# Fitting a minibinder to a helical face of adenylate kinase

A binder at this site had to cover greasy side chains while accommodating the charged groups beside them. The target was adenylate kinase from Bacillota, and the chosen face mixed isoleucine, leucine, glycine and alanine with arginine, histidine and glutamate. The binder was a 72-residue miniprotein. All structures and binding outcomes described here were computed, and none was measured.

Target sequence: MILLLGGATHCGKTKLAQKLLETYHIPYYSIDHIKMGLIRAHISDICVEDDKALTSYLWPIMKEIILTAIENNQHFIIEGCYIPFDWQKDFTEEERKKIHYCCLIFSKSYIEQHQKEIFQYANCIEQRKEEALDIDALIKDNLNHLQSCKQYHLPYILIDNTYAIDIENNFAFLKQK

Starting binder: GYYSKMSLEQKKKVIIAYLAMQIGMSPKSEDEELMEEARKLFLKIKDAKNDEELFRYAMEMRQFLKENLGVV

The two are predicted to dock like this:
């Protein structure tokens, strides 16, 4: 059983994945680590600024990892920004029964009320540079994720007033039996 | 078994993903000489012509990870 944990950049996906690991003892893998490994090894086919190109490059790799995991009856979480909303088209009906999806989404009001907190954690590596938070871009990206999840009938968690997620209610299917 | 059903290209993608993930998780990935060695491994894996070559390069990868990144 595989969980695909999607969402916009800076939406707290890694924080949630870590909590699920601690609660259910399910390992998680970040697509960002694969991206960074390719970048650090100077693989010239990767453009770090183009999310569509990154998705087109990374998703075929992630598909093979998922298919291998299904065949080997492995259980883990994949979290990242590079999971296409039409991901279901790439799997058979039987394969899809072993894959779960959840998108983590910030409401507009949450972003507006927590701007400093969101970017303080997102800019740890770049903390010495004072860059303005592009709030409008972040709001638009989260709204696009919400609209896409509705269009593709994908499950999502909307974080509205506080970053509080009911782990048991939303993720009990991850319990090992 | 099911492992033998994977094409050569599918096996390459899985091995490349594993190497990339270990590098991306490692604080030693800022060492440029080490990353040049990693780049050569990526190219060998990408260019493997058959399962035997790929297995040999996967063993080189495992040795690289053990000796340089502490992965076992």

The binder's first helix lay across target Ile34, Gly37, Leu38, Glu64 and Ile65, and its second met target Arg40 through Ile43. The loop between them reached target Arg40, and the N-terminal loop touched target Glu71. Each step mutated the best binder so far, called the reference, which was initially the starting design.

## The N-terminal loop and first helix

In step 1, the lysine 5 to arginine variant was compared with the reference, and its predicted binding was judged equivalent. Neither side chain at this loop position held a steady contact with the target, so the swap preserved the positive charge and added no interaction. Lys5 stayed.

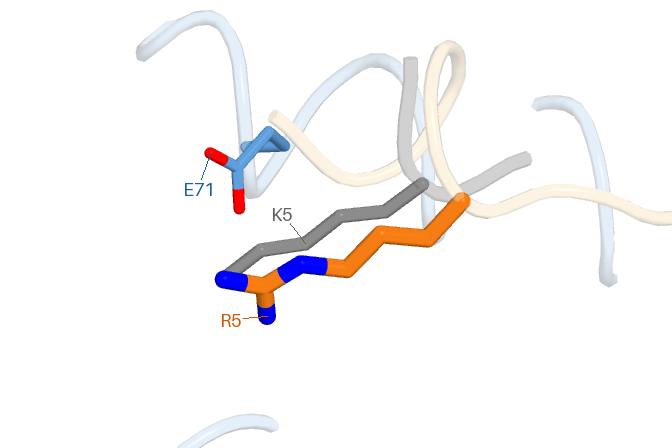
Lysine 5 to arginine near target Glu71, with the old side chain in gray, the new one in orange and target residues in blue. Dashes in these pictures mark polar contacts in a single prediction; only those that persist from model to model count as bonds in the text.

Step 2, tyrosine 2 to phenylalanine, was predicted to make no difference to binding. Binder Tyr2 had rested against target Glu71, whereas phenylalanine, lacking the hydroxyl, found no lasting partner. Binder Glu32 lost its hydrogen bond to target His42, and binder Arg39 gained contact with target Ile43. The changes may have balanced out, and the mutation was not kept.

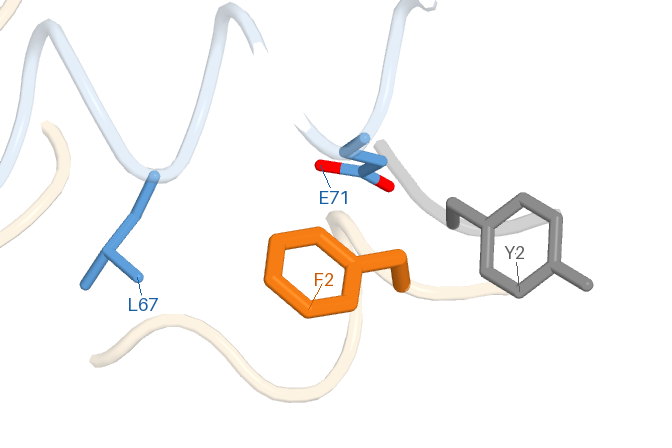
Tyrosine 2 to phenylalanine, with target Leu67 and Glu71.

If lysine 13 were changed to leucine, as in step 3, binding would be expected to stay about the same. In the first helix, lysine had lain along target Glu64, while the shorter, uncharged leucine only grazed target Ile61. The backbone of binder Ser26 gained a hydrogen bond to target Arg40, but some packing on target Ile34, Leu38 and Arg40 disappeared. The reference was unchanged.

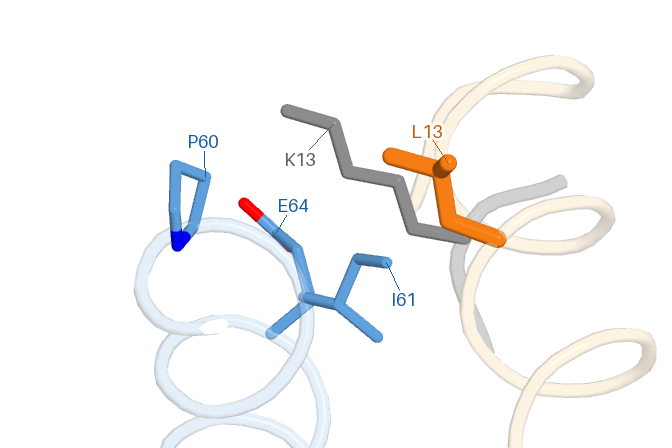
Lysine 13 to leucine, with target Pro60, Ile61 and Glu64.

## The two helices

Step 4 combined lysine 5 to asparagine, isoleucine 23 to tyrosine and phenylalanine 42 to isoleucine, and predicted binding weakened greatly. The variant could not be placed reliably on the target. In the reference, binder Ile23 had covered target Gly37, and binder Phe42 had spanned target Leu38, Ala41 and Ile43. Crowding at the first position or lost coverage at the second was plausible, but the causes could not be separated. All three mutations were dropped.

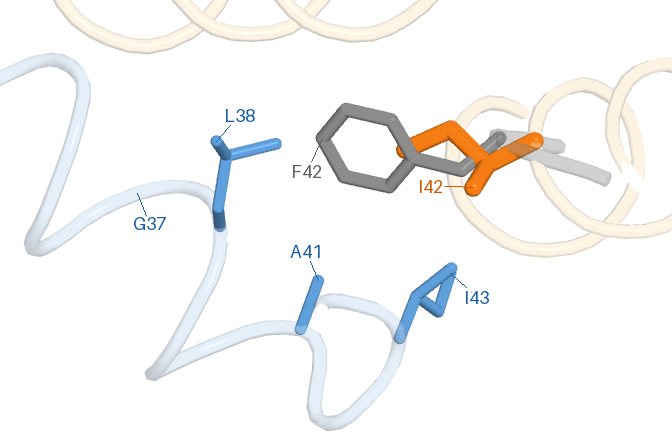
Phenylalanine 42 to isoleucine, with target Gly37, Leu38, Ala41 and Ile43.

In step 5, the alanine 17 to valine variant was set against the reference, and its binding was predicted to be far worse. Binder Ala17 had sat against target Ile65, and with valine no dependable arrangement of the complex emerged. Valine branches close to the backbone, so it may have lacked room between the helices, and it also favors a helix less than alanine does. Ala17 stayed.

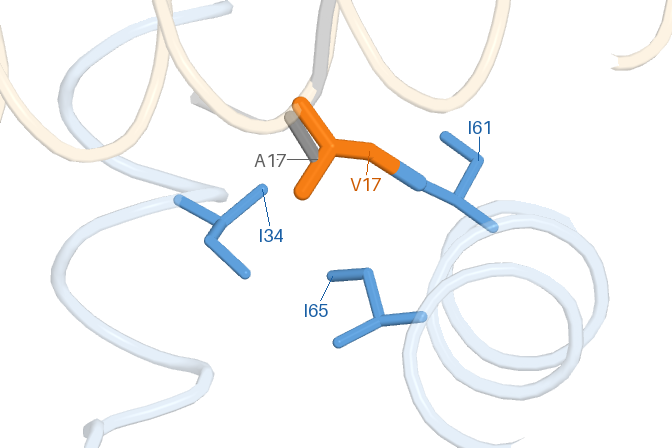
Alanine 17 to valine, with target Ile34, Ile61 and Ile65.

Step 6, leucine 41 to histidine, was predicted to improve binding. Neither residue at this position in the second helix made steady contact with the target. Elsewhere, binder Met6 settled on target Glu64, binder Ala17 met target Ile34, and the backbone of binder Ser26 bonded to target Arg40. Binder Ser29 and Phe42 lost packing on target Arg40 and Leu38, respectively. Any effect was presumably indirect, and the contacts did not reveal its cause. This variant became the reference.

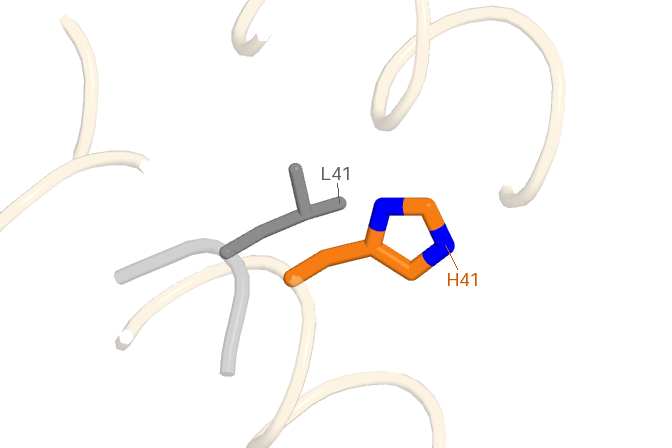
Leucine 41 to histidine, with no target residue close enough to be drawn.

With alanine 20 changed to leucine in step 7, binding was expected to be severely compromised. Alanine in the first helix had fitted against target Gly37 and Leu38, and leucine reached target Ile34 as well. However, binder Ala17 came away from Ile34, and binder Met6 from target Glu64. The larger side chain seemed to act as a wedge, adding local contact while displacing the rest of the helix. It was rejected.

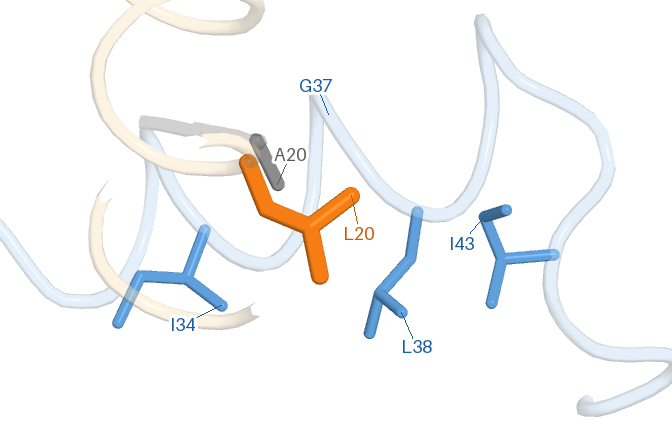
Alanine 20 to leucine, with target Ile34, Gly37, Leu38 and Ile43.

Step 8, tyrosine 18 to methionine, had no appreciable effect on predicted binding. The ring in the first helix had packed against target Ile65, which the flexible methionine only brushed. A salt bridge appeared between binder Glu30 and target Lys129 and may have offset that loss. Tyr18 was retained.

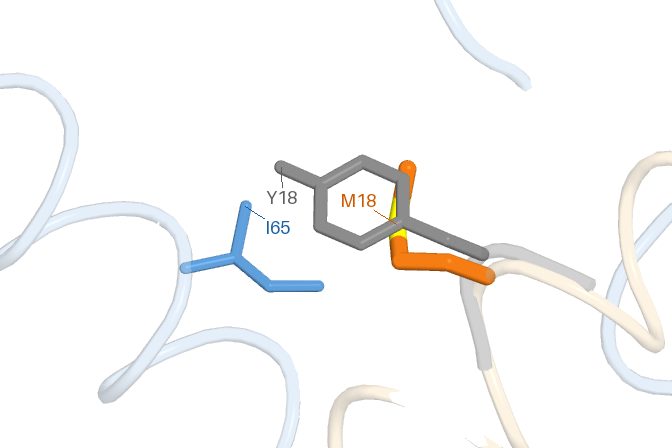
Tyrosine 18 to methionine, with target Ile65.

In step 9, a variant carrying alanine 17 to methionine, tyrosine 18 to phenylalanine and arginine 39 to tyrosine was compared with the reference. Its predicted binding was judged far worse. Binder Met17 extended beyond target Ile34 to Ile61, Met62 and Ile65, and binder Phe18 remained on Ile65. In the second helix, Tyr39 leaned on target Ala41 and His42 but lacked the arginine's hydrogen bond to the His42 backbone. The binder's Ser26 bond to target Arg40 and Met35 contact with target Ala41 also vanished. Crowding at position 17 would agree with step 5, though no mutation was isolated here. None was kept.

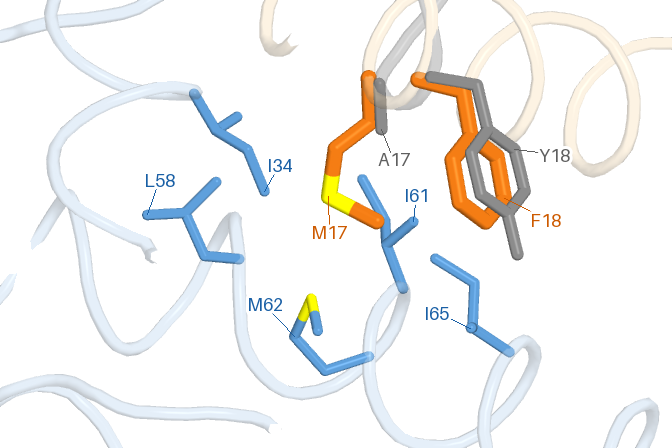
Alanine 17 to methionine and tyrosine 18 to phenylalanine, with target Ile34, Leu58, Ile61, Met62 and Ile65.

Step 10, methionine 35 to valine, was predicted to impair binding. Both side chains in the second helix touched target Arg40 and Ala41. With valine, however, target His42 lost its hydrogen bond from binder Glu32 and its packing with binder Arg39. The long, unbranched methionine may have seated this helix so that its neighbors could reach the histidine, and it was retained.

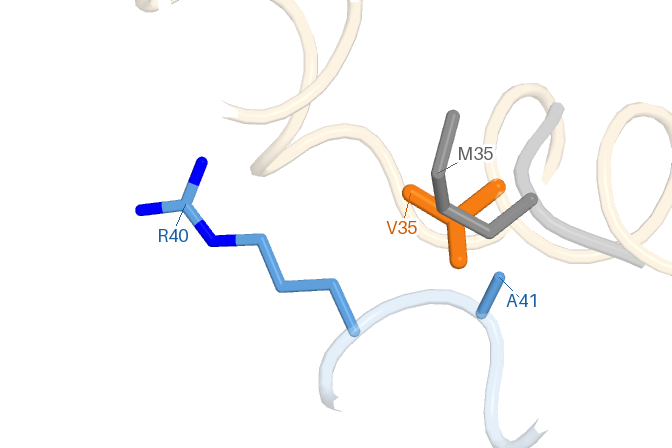
Methionine 35 to valine, with target Arg40 and Ala41.

If isoleucine 23 were replaced by threonine, as in step 11, binding would be expected to suffer. Threonine still touched target Gly37, and binder Glu30 formed a salt bridge with target Arg40. The hydrogen bonds from binder Gln10 to target Glu64 and from binder Ser26 to Arg40 were lost. Glycine leaves a helix surface exposed, and the smaller, more polar threonine likely covered it less well. Ile23 stayed.

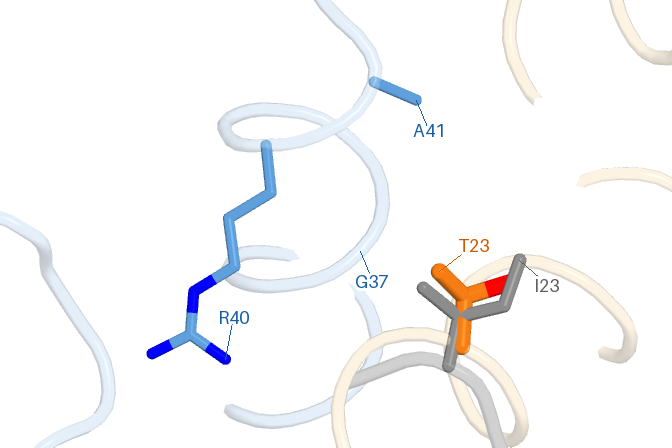
Isoleucine 23 to threonine, with target Gly37, Arg40 and Ala41.

## The loops and their neighboring helices

Step 12 combined serine 29 to asparagine, glutamate 30 to arginine and glutamate 37 to glutamine, and predicted binding improved. In the connecting loop, binder Asn29 packed against target Arg40 where serine had made a hydrogen bond. Binder Arg30 also lay against Arg40, which glutamate had hardly reached, although this brought like charges together. Position 37 in the second helix had no steady contact before or after. Binder Lys46 gained a salt bridge to target Asp45, and binder Ser26 lost its bond to Arg40.

Arginines can stack despite their charge, and removing two glutamates may have suited the site's acidic residues. No single mutation could be credited, and all three entered the new reference.

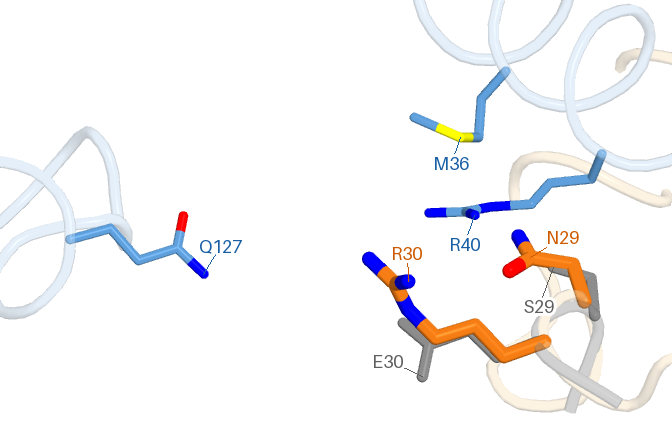
Glutamate 30 to arginine and serine 29 to asparagine, with target Met36, Arg40 and Gln127.

In step 13, a variant with tyrosine 2 to histidine, methionine 6 to glutamine and alanine 20 to arginine was assessed against the reference. Its binding was predicted to be far worse, and no trustworthy bound structure was obtained. In the reference, binder Tyr2 had touched target Leu67 and hydrogen-bonded to Glu64 and, through its backbone, Glu71. Binder Met6 had rested on Glu64, and binder Ala20 on target Ile34, Gly37 and Leu38. Given step 7, a bulky, charged arginine in that tight space was a likely but unproven cause. The set was discarded.

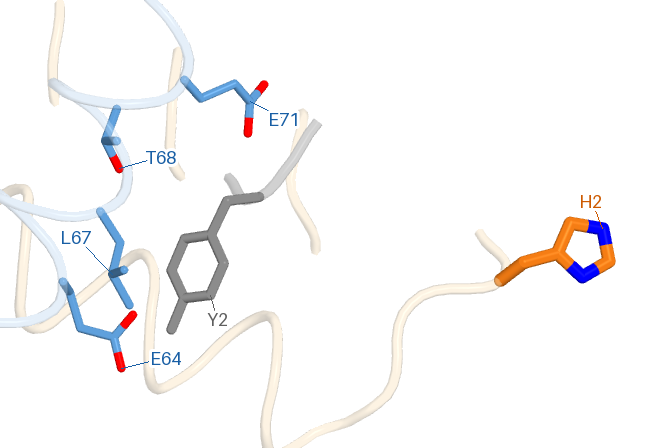
Tyrosine 2 to histidine, with the variant laid onto the earlier design's pose beside target Glu64, Leu67, Thr68 and Glu71.

Step 14, tyrosine 2 to leucine, was predicted to strengthen binding. Leucine gave up the tyrosine's hydrogen bonds and only skimmed target Thr68 and Glu71, but its neighbors engaged. The backbone of binder Gly1 bonded to target Asn72, while binder Tyr3 took over the packing on target Leu67 and made a backbone hydrogen bond to Thr68. Binder Arg39 left target Ala41, and the salt bridge to target Asp45 was lost.

Removing the ring may have let the loop settle differently, which the still aromatic phenylalanine had not achieved in the earlier background of step 2. This variant became the reference.

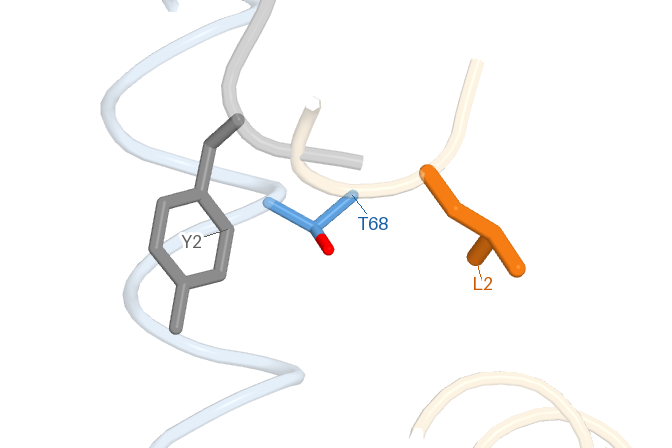
Tyrosine 2 to leucine near target Thr68, with the old binder laid onto the new pose.

If methionine 21 to histidine, arginine 30 to tyrosine and alanine 38 to valine were made together, as in step 15, predicted binding would be compromised. In the first helix, binder His21 kept the methionine's contacts with target Tyr29 and Ile34, added Ser30 and His33, and hydrogen-bonded to the Ser30 backbone. Binder Tyr30 stayed on target Arg40 without the like charge, and binder Val38, like alanine, scarcely met target Ala41. Binder Asn29 and Lys46 lost contact with target Arg40 and Ile43, respectively. Burying a polar histidine may have been costly, but the contacts left the cause unclear. The set was not kept.

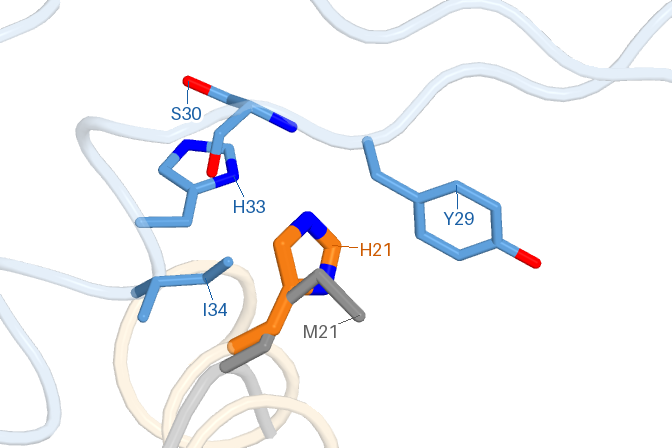
Methionine 21 to histidine, with target Tyr29, Ser30, His33 and Ile34.

Step 16, tyrosine 3 to phenylalanine, weakened predicted binding. Binder Tyr3 had lain against target Leu67, Thr68 and Glu71, with a backbone bond to Thr68, whereas phenylalanine made only slight contact with Thr68. The hydrogen bonds from binder Gly1 to target Asn72 and from binder Ser4 to Glu71 also disappeared. The hydroxyl apparently helped position the loop, although no bond of its own to the target was seen. Tyr3 stayed.

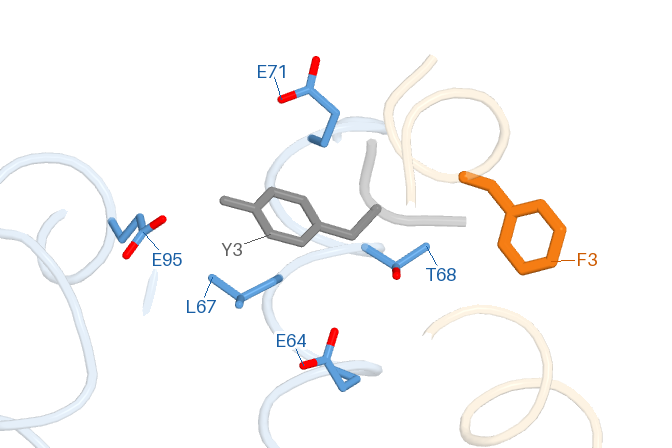
Tyrosine 3 to phenylalanine, with target Glu64, Leu67, Thr68, Glu71 and Glu95.

In step 17, lysine 5 to arginine was tested against the current reference, and predicted binding was judged worse. Lysine had no steady partner, and arginine just reached target Glu71. Binder Gly1 lost its bond to target Asn72, and binder Tyr3 lost its packing on target Leu67 and its bond to Thr68. The same mutation had been neutral in step 1, perhaps because that loop arrangement had not yet been there to disturb. Lys5 was retained.

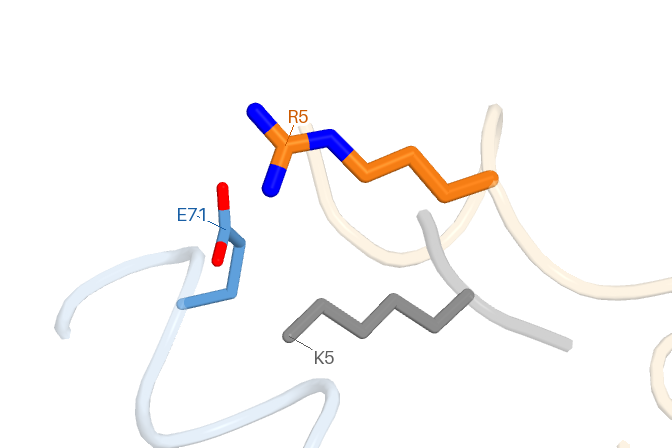
Lysine 5 to arginine, with target Glu71.

## The complete interface

The best design was the reference from step 14. It carried tyrosine 2 to leucine, serine 29 to asparagine, glutamate 30 to arginine, glutamate 37 to glutamine and leucine 41 to histidine. Its interface was modelled with confidence, and its predicted binding was far better than that of the starting design.

Final binder: GLYSKMSLEQKKKVIIAYLAMQIGMSPKNRDEELMEQARKHFLKIKDAKNDEELFRYAMEMRQFLKENLGVV

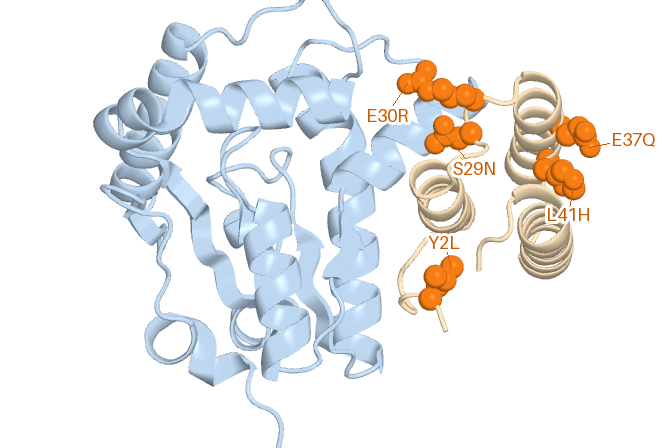
The whole final complex, with the target in pale blue, the binder in pale orange and the side chains that differ from the start as orange spheres.

The predictions favored a close fit along the first helix, with small alanines at binder positions 17 and 20 facing target Ile34, Gly37 and Leu38. Every variant that enlarged either one fared far worse. Around them lay nonpolar side chains: binder Ile23 over target Gly37, and binder Met21 against target Tyr29 and Ile34. Binder positions 13 and 18 tolerated the replacements tried singly. In the second helix, methionine was preferred to valine at position 35, against target Arg40 and Ala41, while binder Phe42 covered target Ala41 and Ile43.

At the polar edges, the favored design hydrogen-bonded binder Gln10 to target Glu64 and binder Glu32 to target His42. Binder Asn29 and Arg30, supported only as a set with Gln37, lay against target Arg40, and binder His41 helped without steady contact. At the N-terminus, the predictions favored Leu2, Tyr3 and Lys5, with the loop bonded to target Thr68, Glu71 and Asn72. They argued against bulk at the center of the interface, a small polar residue over target Gly37, and even conservative swaps that unseated this loop.